The target was Phloem protein 2 from flowering plants (Mesangiospermae), possibly a single domain of it. Its site consisted of loops rich in aromatic side chains, next to strands bearing charged residues.

Target sequence: MIYARGLSITWAKNNSYWQWLTQKDAPSNDAPVEMAELLNVCWLDVHDRFDVSKLSLGTTYEVAFVILMRSSGYGWQIPVNFRLTLPDGTKQEHKENLKEKPRGDWIEIKAGELSTSKHKEGEMEVYMFEHGGHWKSGLVLKGVLIRPKN

Starting binder, a helical miniprotein of 75 residues: RLEEFLRGLPEEDRRLVEAFLRALEEAGDYEDYRQFVEGVDRLMREGVSPQSIFLSLKLQILDYIRQFERRKAAQ

Modelled complex:
């Protein structure tokens, strides 16, 4: 898991726009981790570049954002973009209606898949973004999960 | 691409973006400054018009400037 502090988050240092929560992630480790809660932005932009050579060869990985949608949140009537760009520049992209997702529970939103049989070196880039001019609130970001498929 | 973006805006809108960038520098918000420039650059490369980019940022820019001015007035 790449936790929220390891991601590039626009406005992350402005506590009018994002706040940082400390919580235990019991499945992953014993120490608390920081998670980012979206207080209010128009420009939602979260991404990371990851060196695929750090992954085990011969494996297909799922890449997903782990988020929690607050019941008090708003601005999710416009779908949010999720994109995985592979080292060769190939893009896997789709939109998700976060308005329709469960509230109060951690959910995984798949950005894409990477085969380390096919992509042995270089960077992949994972994005969660929506650049519309409307205010958004109430998304909690735990991080990006990279795990073997199956 | 920032210069191209700014040249593509009416004077009033360009002045708002310039005030925003100055406020970011004065506040020491250099990471957000860089992320703004990178975001504009990406959208320009994807063919988004300067006016469309500005409209997506306008409310955020106005809110930031208002916050910045309130912090200065409180000092």
């Amino acid at each position: 898991m790449i936790y929220a502090r390891g991601l590039s988050i626009t406005w992350a240092k402005n506590n009018s726009y994002w706040q940082w929560l400390t919580q235990k992630d019991a499945p992953s480790n014993d120490a608390p981790v920081e998670m980012a809660e979206l207080l209010n932005v128009c420009w939602l932009d979260v991404h990371d570049r990851f060196d695929v050579s750090k992954l085990s060869l011969g494996t297909t990985y799922e890449v997903a954002f782990v988020i929690l949608m607050r019941s008090s949140g708003y601005g999710w009537q416009i779908p949010v973009n999720f994109r995985l760009t592979l080292p060769d520049g190939t893009k896997q992209e789709h939109k998700e209606n976060l308005k329709e997702k469960p509230r109060g529970d951690w959910i995984e939103i798949k950005a894409g898949e990477l085969s380390t049989s096919k992509h042995k070196e270089g960077e992949m880039e994972v994005y969660m973004f929506e650049h519309g001019g409307h205010w958004k609130s109430g998304l909690v970001l735990k991080g990006v999960l990279i795990r073997p498929k199956n | 691409r920032l210069e191209e973006f700014l040249r593509g805006l009416p004077e009033e809108d360009r002045r708002l973006v310039e005030a925003f960038l100055r406020a970011l520098e004065e506040a020491g918000d250099y990471e957000d400054y860089r992320q703004f420039v990178e975001g504009v650059d990406r959208l320009m490369r994807e063919g988004v018009s300067p006016q469309s980019i500005f409209l997506s940022l306008k409310l955020q820019i106005l809110d930031y400037i208002r916050q910045f001015e309130r912090r200065k007035a409180a000092q």

All structures and outcomes here were predicted by computer, and none was measured.

At the start, binder Phe20, Leu24, Asp32 and Tyr64 gathered around target Trp11. Binder Leu43 and Leu57 rested on target Trp43, while binder Leu59, Gln60 and Asp63 met target Trp135. Each round mutated the best binder so far, called the parent.

Round 1 assessed Leu59 to Met, and predicted binding was on par with the parent's. In helix 4, leucine had lain against target Trp135, whereas methionine only grazed Trp135, Cys42 and Gly133. The position seemed to tolerate either hydrophobic side chain, and the parent stayed.

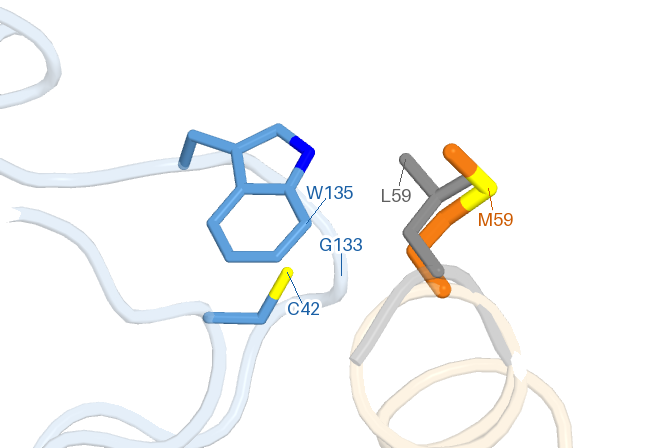
Leu59 to Met near target Cys42, Gly133 and Trp135, with the old side chain gray, the new one orange and target residues blue. Only one of the repeated predictions is pictured each time, with dashes for its possible hydrogen bonds; the description keeps to bonds found in a majority of the models.

In round 2, Leu43 to His with Gln60 to Trp appeared detrimental to predicted binding. Leu43 had contacted target Trp43. Gln60 had nestled among target Trp11, Val41, Cys42 and Trp135, hydrogen bonding to Tyr17 and the Cys42 backbone. The variant could not be placed reliably and was dropped. A bulky indole may have crowded that space, but neither mutation was tested alone.

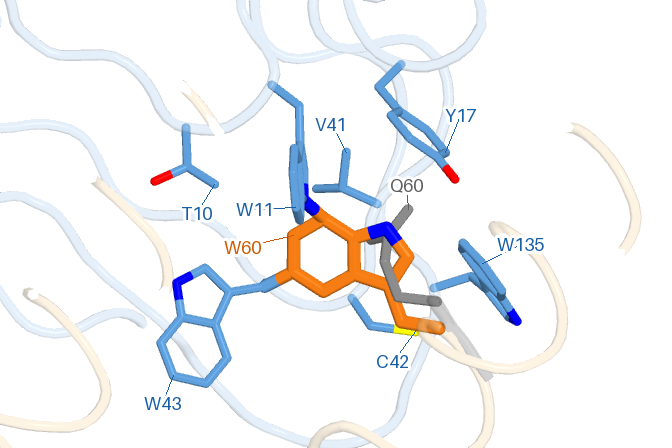
Gln60 to Trp among target Trp11, Tyr17, Cys42 and Trp135.

After Glu12 to Arg in round 3, the binder showed about the same computed affinity as the parent. Neither side chain at this helix 2 position engaged the target steadily, which probably made the charge reversal harmless. Binder Arg42 picked up a contact with target Tyr127, but the parent was retained.

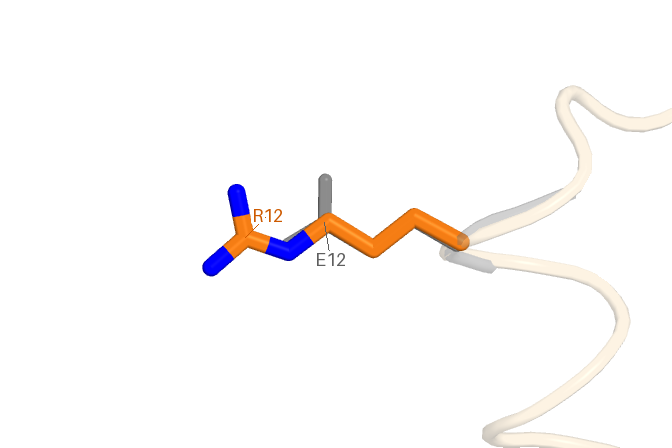
Glu12 to Arg, with no target residue close enough to draw.

Glu31 to Asn and Leu55 to Ala, applied in round 4, yielded a binder predicted to be equivalent to the parent. Position 31 had no lasting target contact in either form, and alanine brushed target Gly133 as leucine had. Little seemed at stake, and neither mutation was kept.

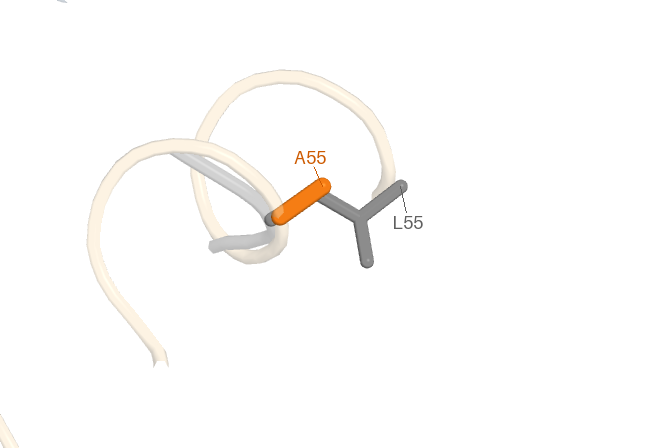
Leu55 to Ala, with no target residue within drawing range.

Round 5 combined Arg42 to His with Leu59 to Met, for a predicted gain in affinity. His42 gave up arginine's salt bridge to target Asp45 without finding a steady partner, and Met59 lay against target Trp135. Binder Ser56 switched its hydrogen bond from the target's His131 backbone to Trp43. Since Met59 alone had been neutral, His42 probably contributed, though the contacts did not clearly show how. This variant became the parent.

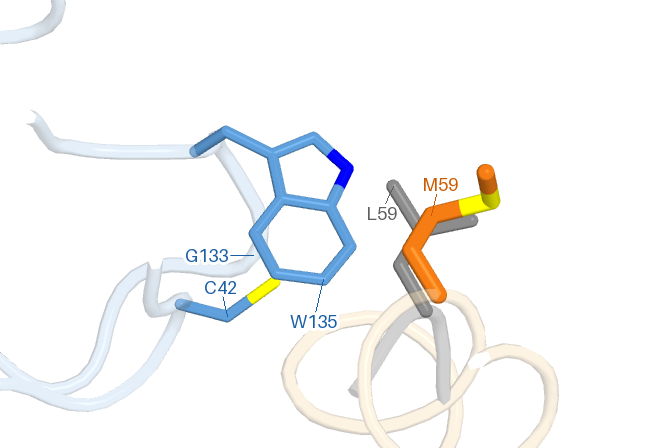
Leu59 to Met beside target Cys42, Gly133 and Trp135.

The round 6 variant, built with Glu31 to Asp and Leu43 to Met, was predicted to bind more weakly than its parent. Glu31 had only skimmed target Lys13, while Leu43 had leaned on target Trp43. Disturbing that hydrophobic contact was a plausible cause, but the variant's placement was uncertain and the mutations could not be separated. Both were discarded.

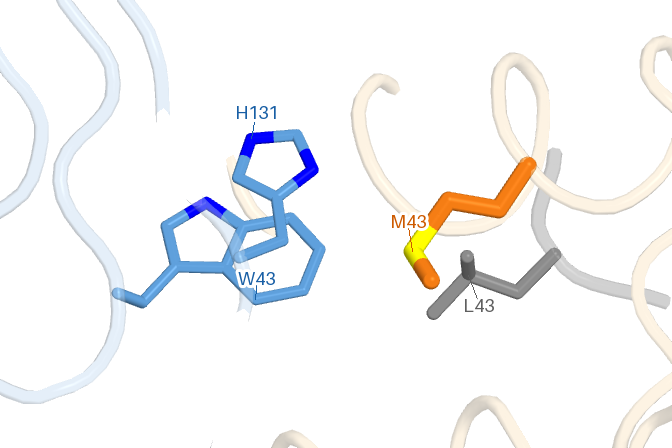
Leu43 to Met beside target Trp43 and His131.

Round 7 examined Leu43 to Val alone, and modelled binding was weaker than the parent's. No dependable bound structure emerged. The shorter valine may have reached target Trp43 less well in this particular parent, which kept its leucine.

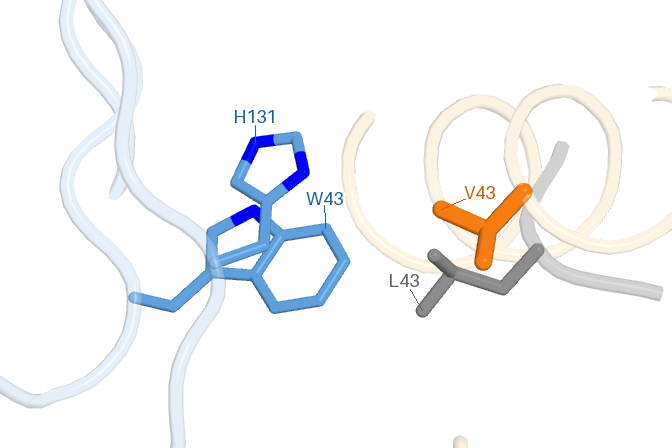
Leu43 to Val beside target Trp43 and His131.

In round 8, Leu24 to Met with Leu57 to Trp appeared harmful to predicted binding. Met24 preserved the contact with target Trp11, and Trp57 reached Trp11 as well as leucine's partner, Trp43. However, binder Ser56 lost its hydrogen bond to target Trp43. The larger ring may have unsettled its neighbours, and the pair was set aside.

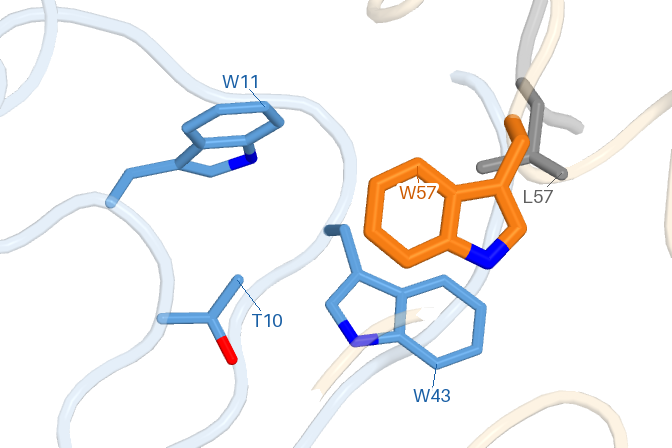
Leu57 to Trp near target Thr10, Trp11 and Trp43.

After Leu55 to Val in round 9, the binder showed a loss in computed affinity and could not be positioned with confidence. Leucine's faint contact with target Gly133 did not explain this, especially as alanine had been tolerated earlier. Valine branches close to the backbone and perhaps suited helix 4 less well. The parent stayed.

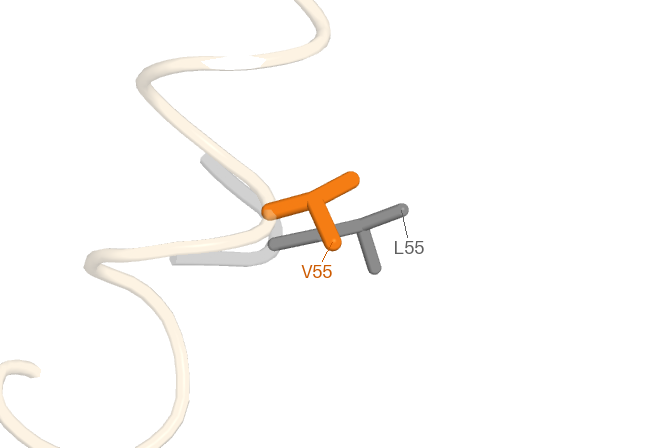
Leu55 to Val, with no target residue near enough to show.

Asp32 to Arg, applied in round 10, yielded a far looser predicted binder, which was rejected. Asp32 had sat against target Trp11 and hydrogen bonded to its backbone. The variant's binding geometry was unresolved, but a long, positive side chain plausibly fitted poorly so near target Lys13.

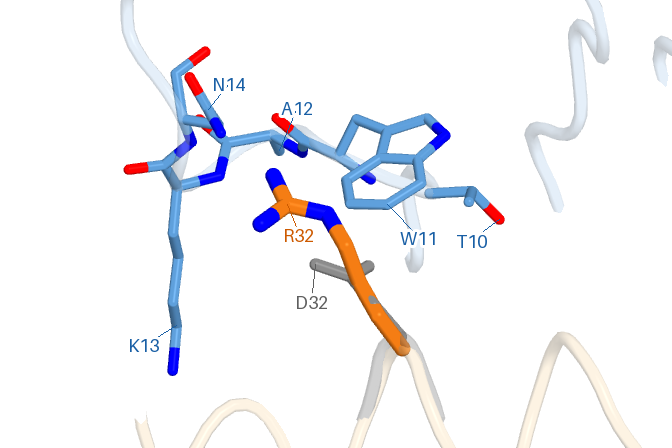
Asp32 to Arg, overlaid on the parent's pose, near target Thr10, Trp11 and Lys13.

Round 11 changed Asp32 to Glu, and predicted affinity rose. Glutamate still lay against target Trp11 but lacked the backbone hydrogen bond, and binder Gln35 lost a hydrogen bond to target Thr10. These losses did not explain the gain; perhaps a negative charge with longer reach suited this loop. The variant became the parent.

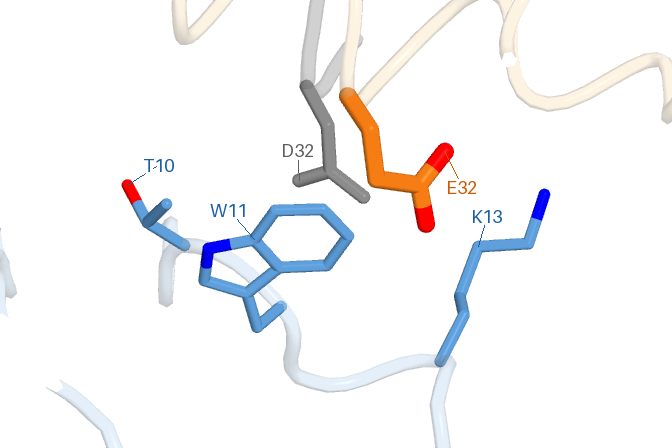
Asp32 to Glu near target Thr10, Trp11 and Lys13.

Built from that parent, the round 12 variant carried Glu32 to Phe and Glu46 to Gln and was much the weaker binder in prediction. It replaced the acid beside target Trp11 and neutralized the one that had formed a salt bridge with target Arg83. Either lost charge could have mattered, but no trustworthy complex was obtained. Both glutamates stayed.

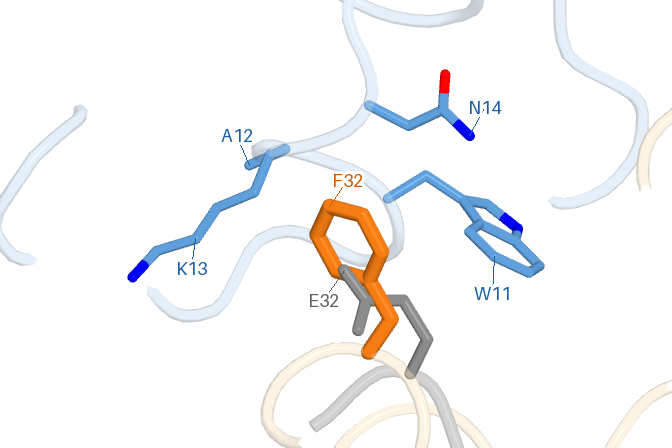
Glu32 to Phe near target Trp11, Ala12, Lys13 and Asn14.

Round 13 assessed Leu55 to Arg with Met59 to Glu, and computed binding was far weaker than the parent's. The contacts hardly changed: Arg55 brushed target Gly133 and Glu59 lay on target Trp135, like their predecessors. One likely cost was stripping water from a charged group to set it against an aromatic ring, though Arg55 may have shared the blame. Neither was kept.

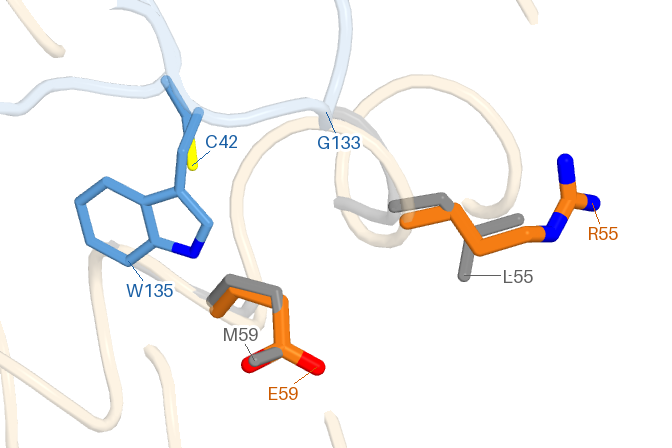
Met59 to Glu and Leu55 to Arg, with target Cys42, Gly133 and Trp135.

In round 14, Glu46 to Asp with Gln60 to Met appeared severely detrimental to predicted binding. The shorter aspartate might have fallen short of target Arg83, and methionine could not reproduce glutamine's hydrogen bonds to target Tyr17 and the Cys42 backbone. Without a reliable structure, both explanations remained inferences. The parent was unchanged.

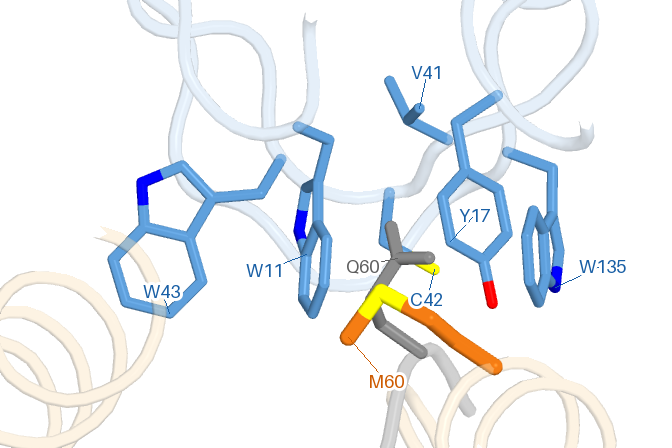
Gln60 to Met among target Trp11, Tyr17, Cys42 and Trp135.

After His42 to Arg and Leu43 to Val in round 15, the binder showed a gain in predicted affinity and became the parent. His42 had only grazed target Arg83 and His131. Arginine formed a salt bridge with target Glu125 and lay against Tyr127, despite the nearby positive charges of Arg49 and Arg83. Val43 kept leucine's contact with target Trp43 but lost His131. Binder Ser56 traded its hydrogen bond to target Trp43 for packing, and binder Gln60 left target Tyr17 while gaining Val41. Valine alone had hurt in round 7, so its effect apparently depended on context, which now included Arg42 and Glu32.

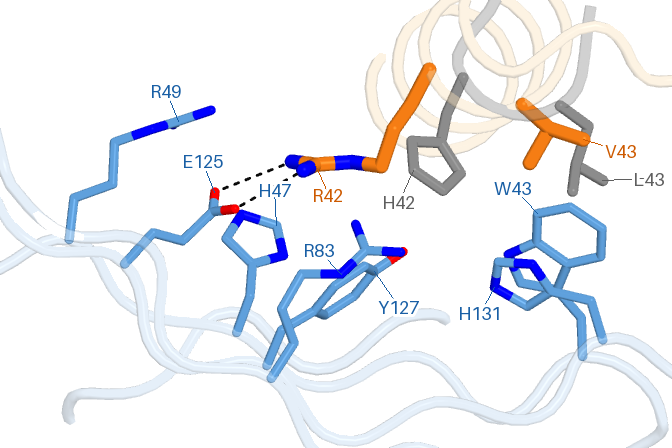
His42 to Arg and Leu43 to Val, with target Trp43, Arg49, Arg83, Glu125 and Tyr127.

Gln35 to Thr, applied in round 16, yielded a binder predicted to be far looser, and it was not kept. Glutamine had hydrogen bonded to the backbone of target Ile9 and Trp11 and rested on Thr10. Threonine merely skimmed Thr10, probably being too short to reach the backbone. Elsewhere, binder Arg42 gained bonds to target Asp45 and Tyr127 and escaped Arg49, while binder Gln60 bonded to the target's Trp43 backbone, evidently without compensating.

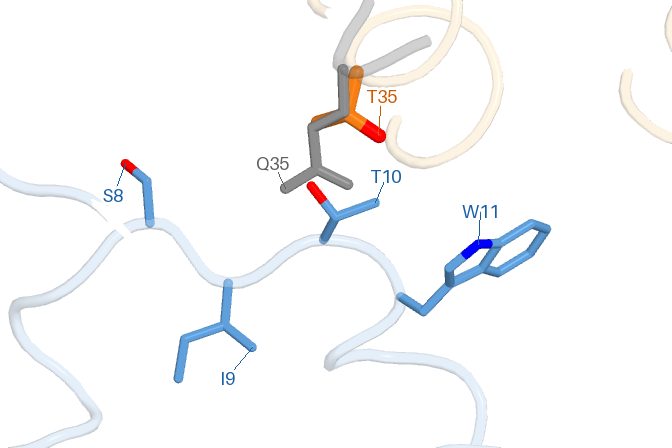
Gln35 to Thr near target Ser8, Ile9, Thr10 and Trp11.

The best design came from round 15 and was predicted to bind far better than the start, with a confidently modelled interface. It carried Asp32 to Glu, Leu43 to Val and Leu59 to Met, position 42 having returned to arginine.

Final sequence: RLEEFLRGLPEEDRRLVEAFLRALEEAGDYEEYRQFVEGVDRVMREGVSPQSIFLSLKMQILDYIRQFERRKAAQ

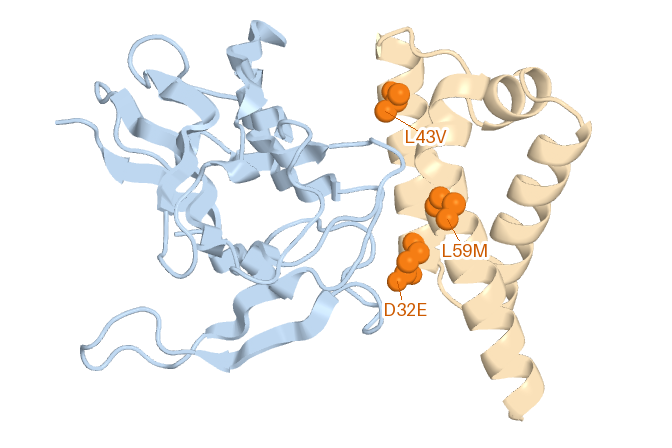
The whole final complex, with the target pale blue, the binder pale orange and side chains that differ from the start as orange spheres.

Overall, the predictions favored hydrophobic cover for the target's tryptophans: binder Phe20, Leu24 and Tyr64 on Trp11, Val43 and Leu57 on Trp43, and methionine or leucine at 59 on Trp135. They favored glutamine at binder positions 35 and 60 for reaching the target backbone, and an acid at 32, preferably glutamate. On the strands, the preferred design paired binder Glu38, Arg42 and Glu46 with target Arg49, Glu125 and Arg83, respectively. Binder positions 42 and 43 were best judged together.

The clearest things to avoid were arginine at 32, threonine at 35 and valine at 55. On the less direct evidence of paired mutations, the predictions also disfavored charges at 55 and 59, extra bulk at 57, and replacing Glu46 or Gln60.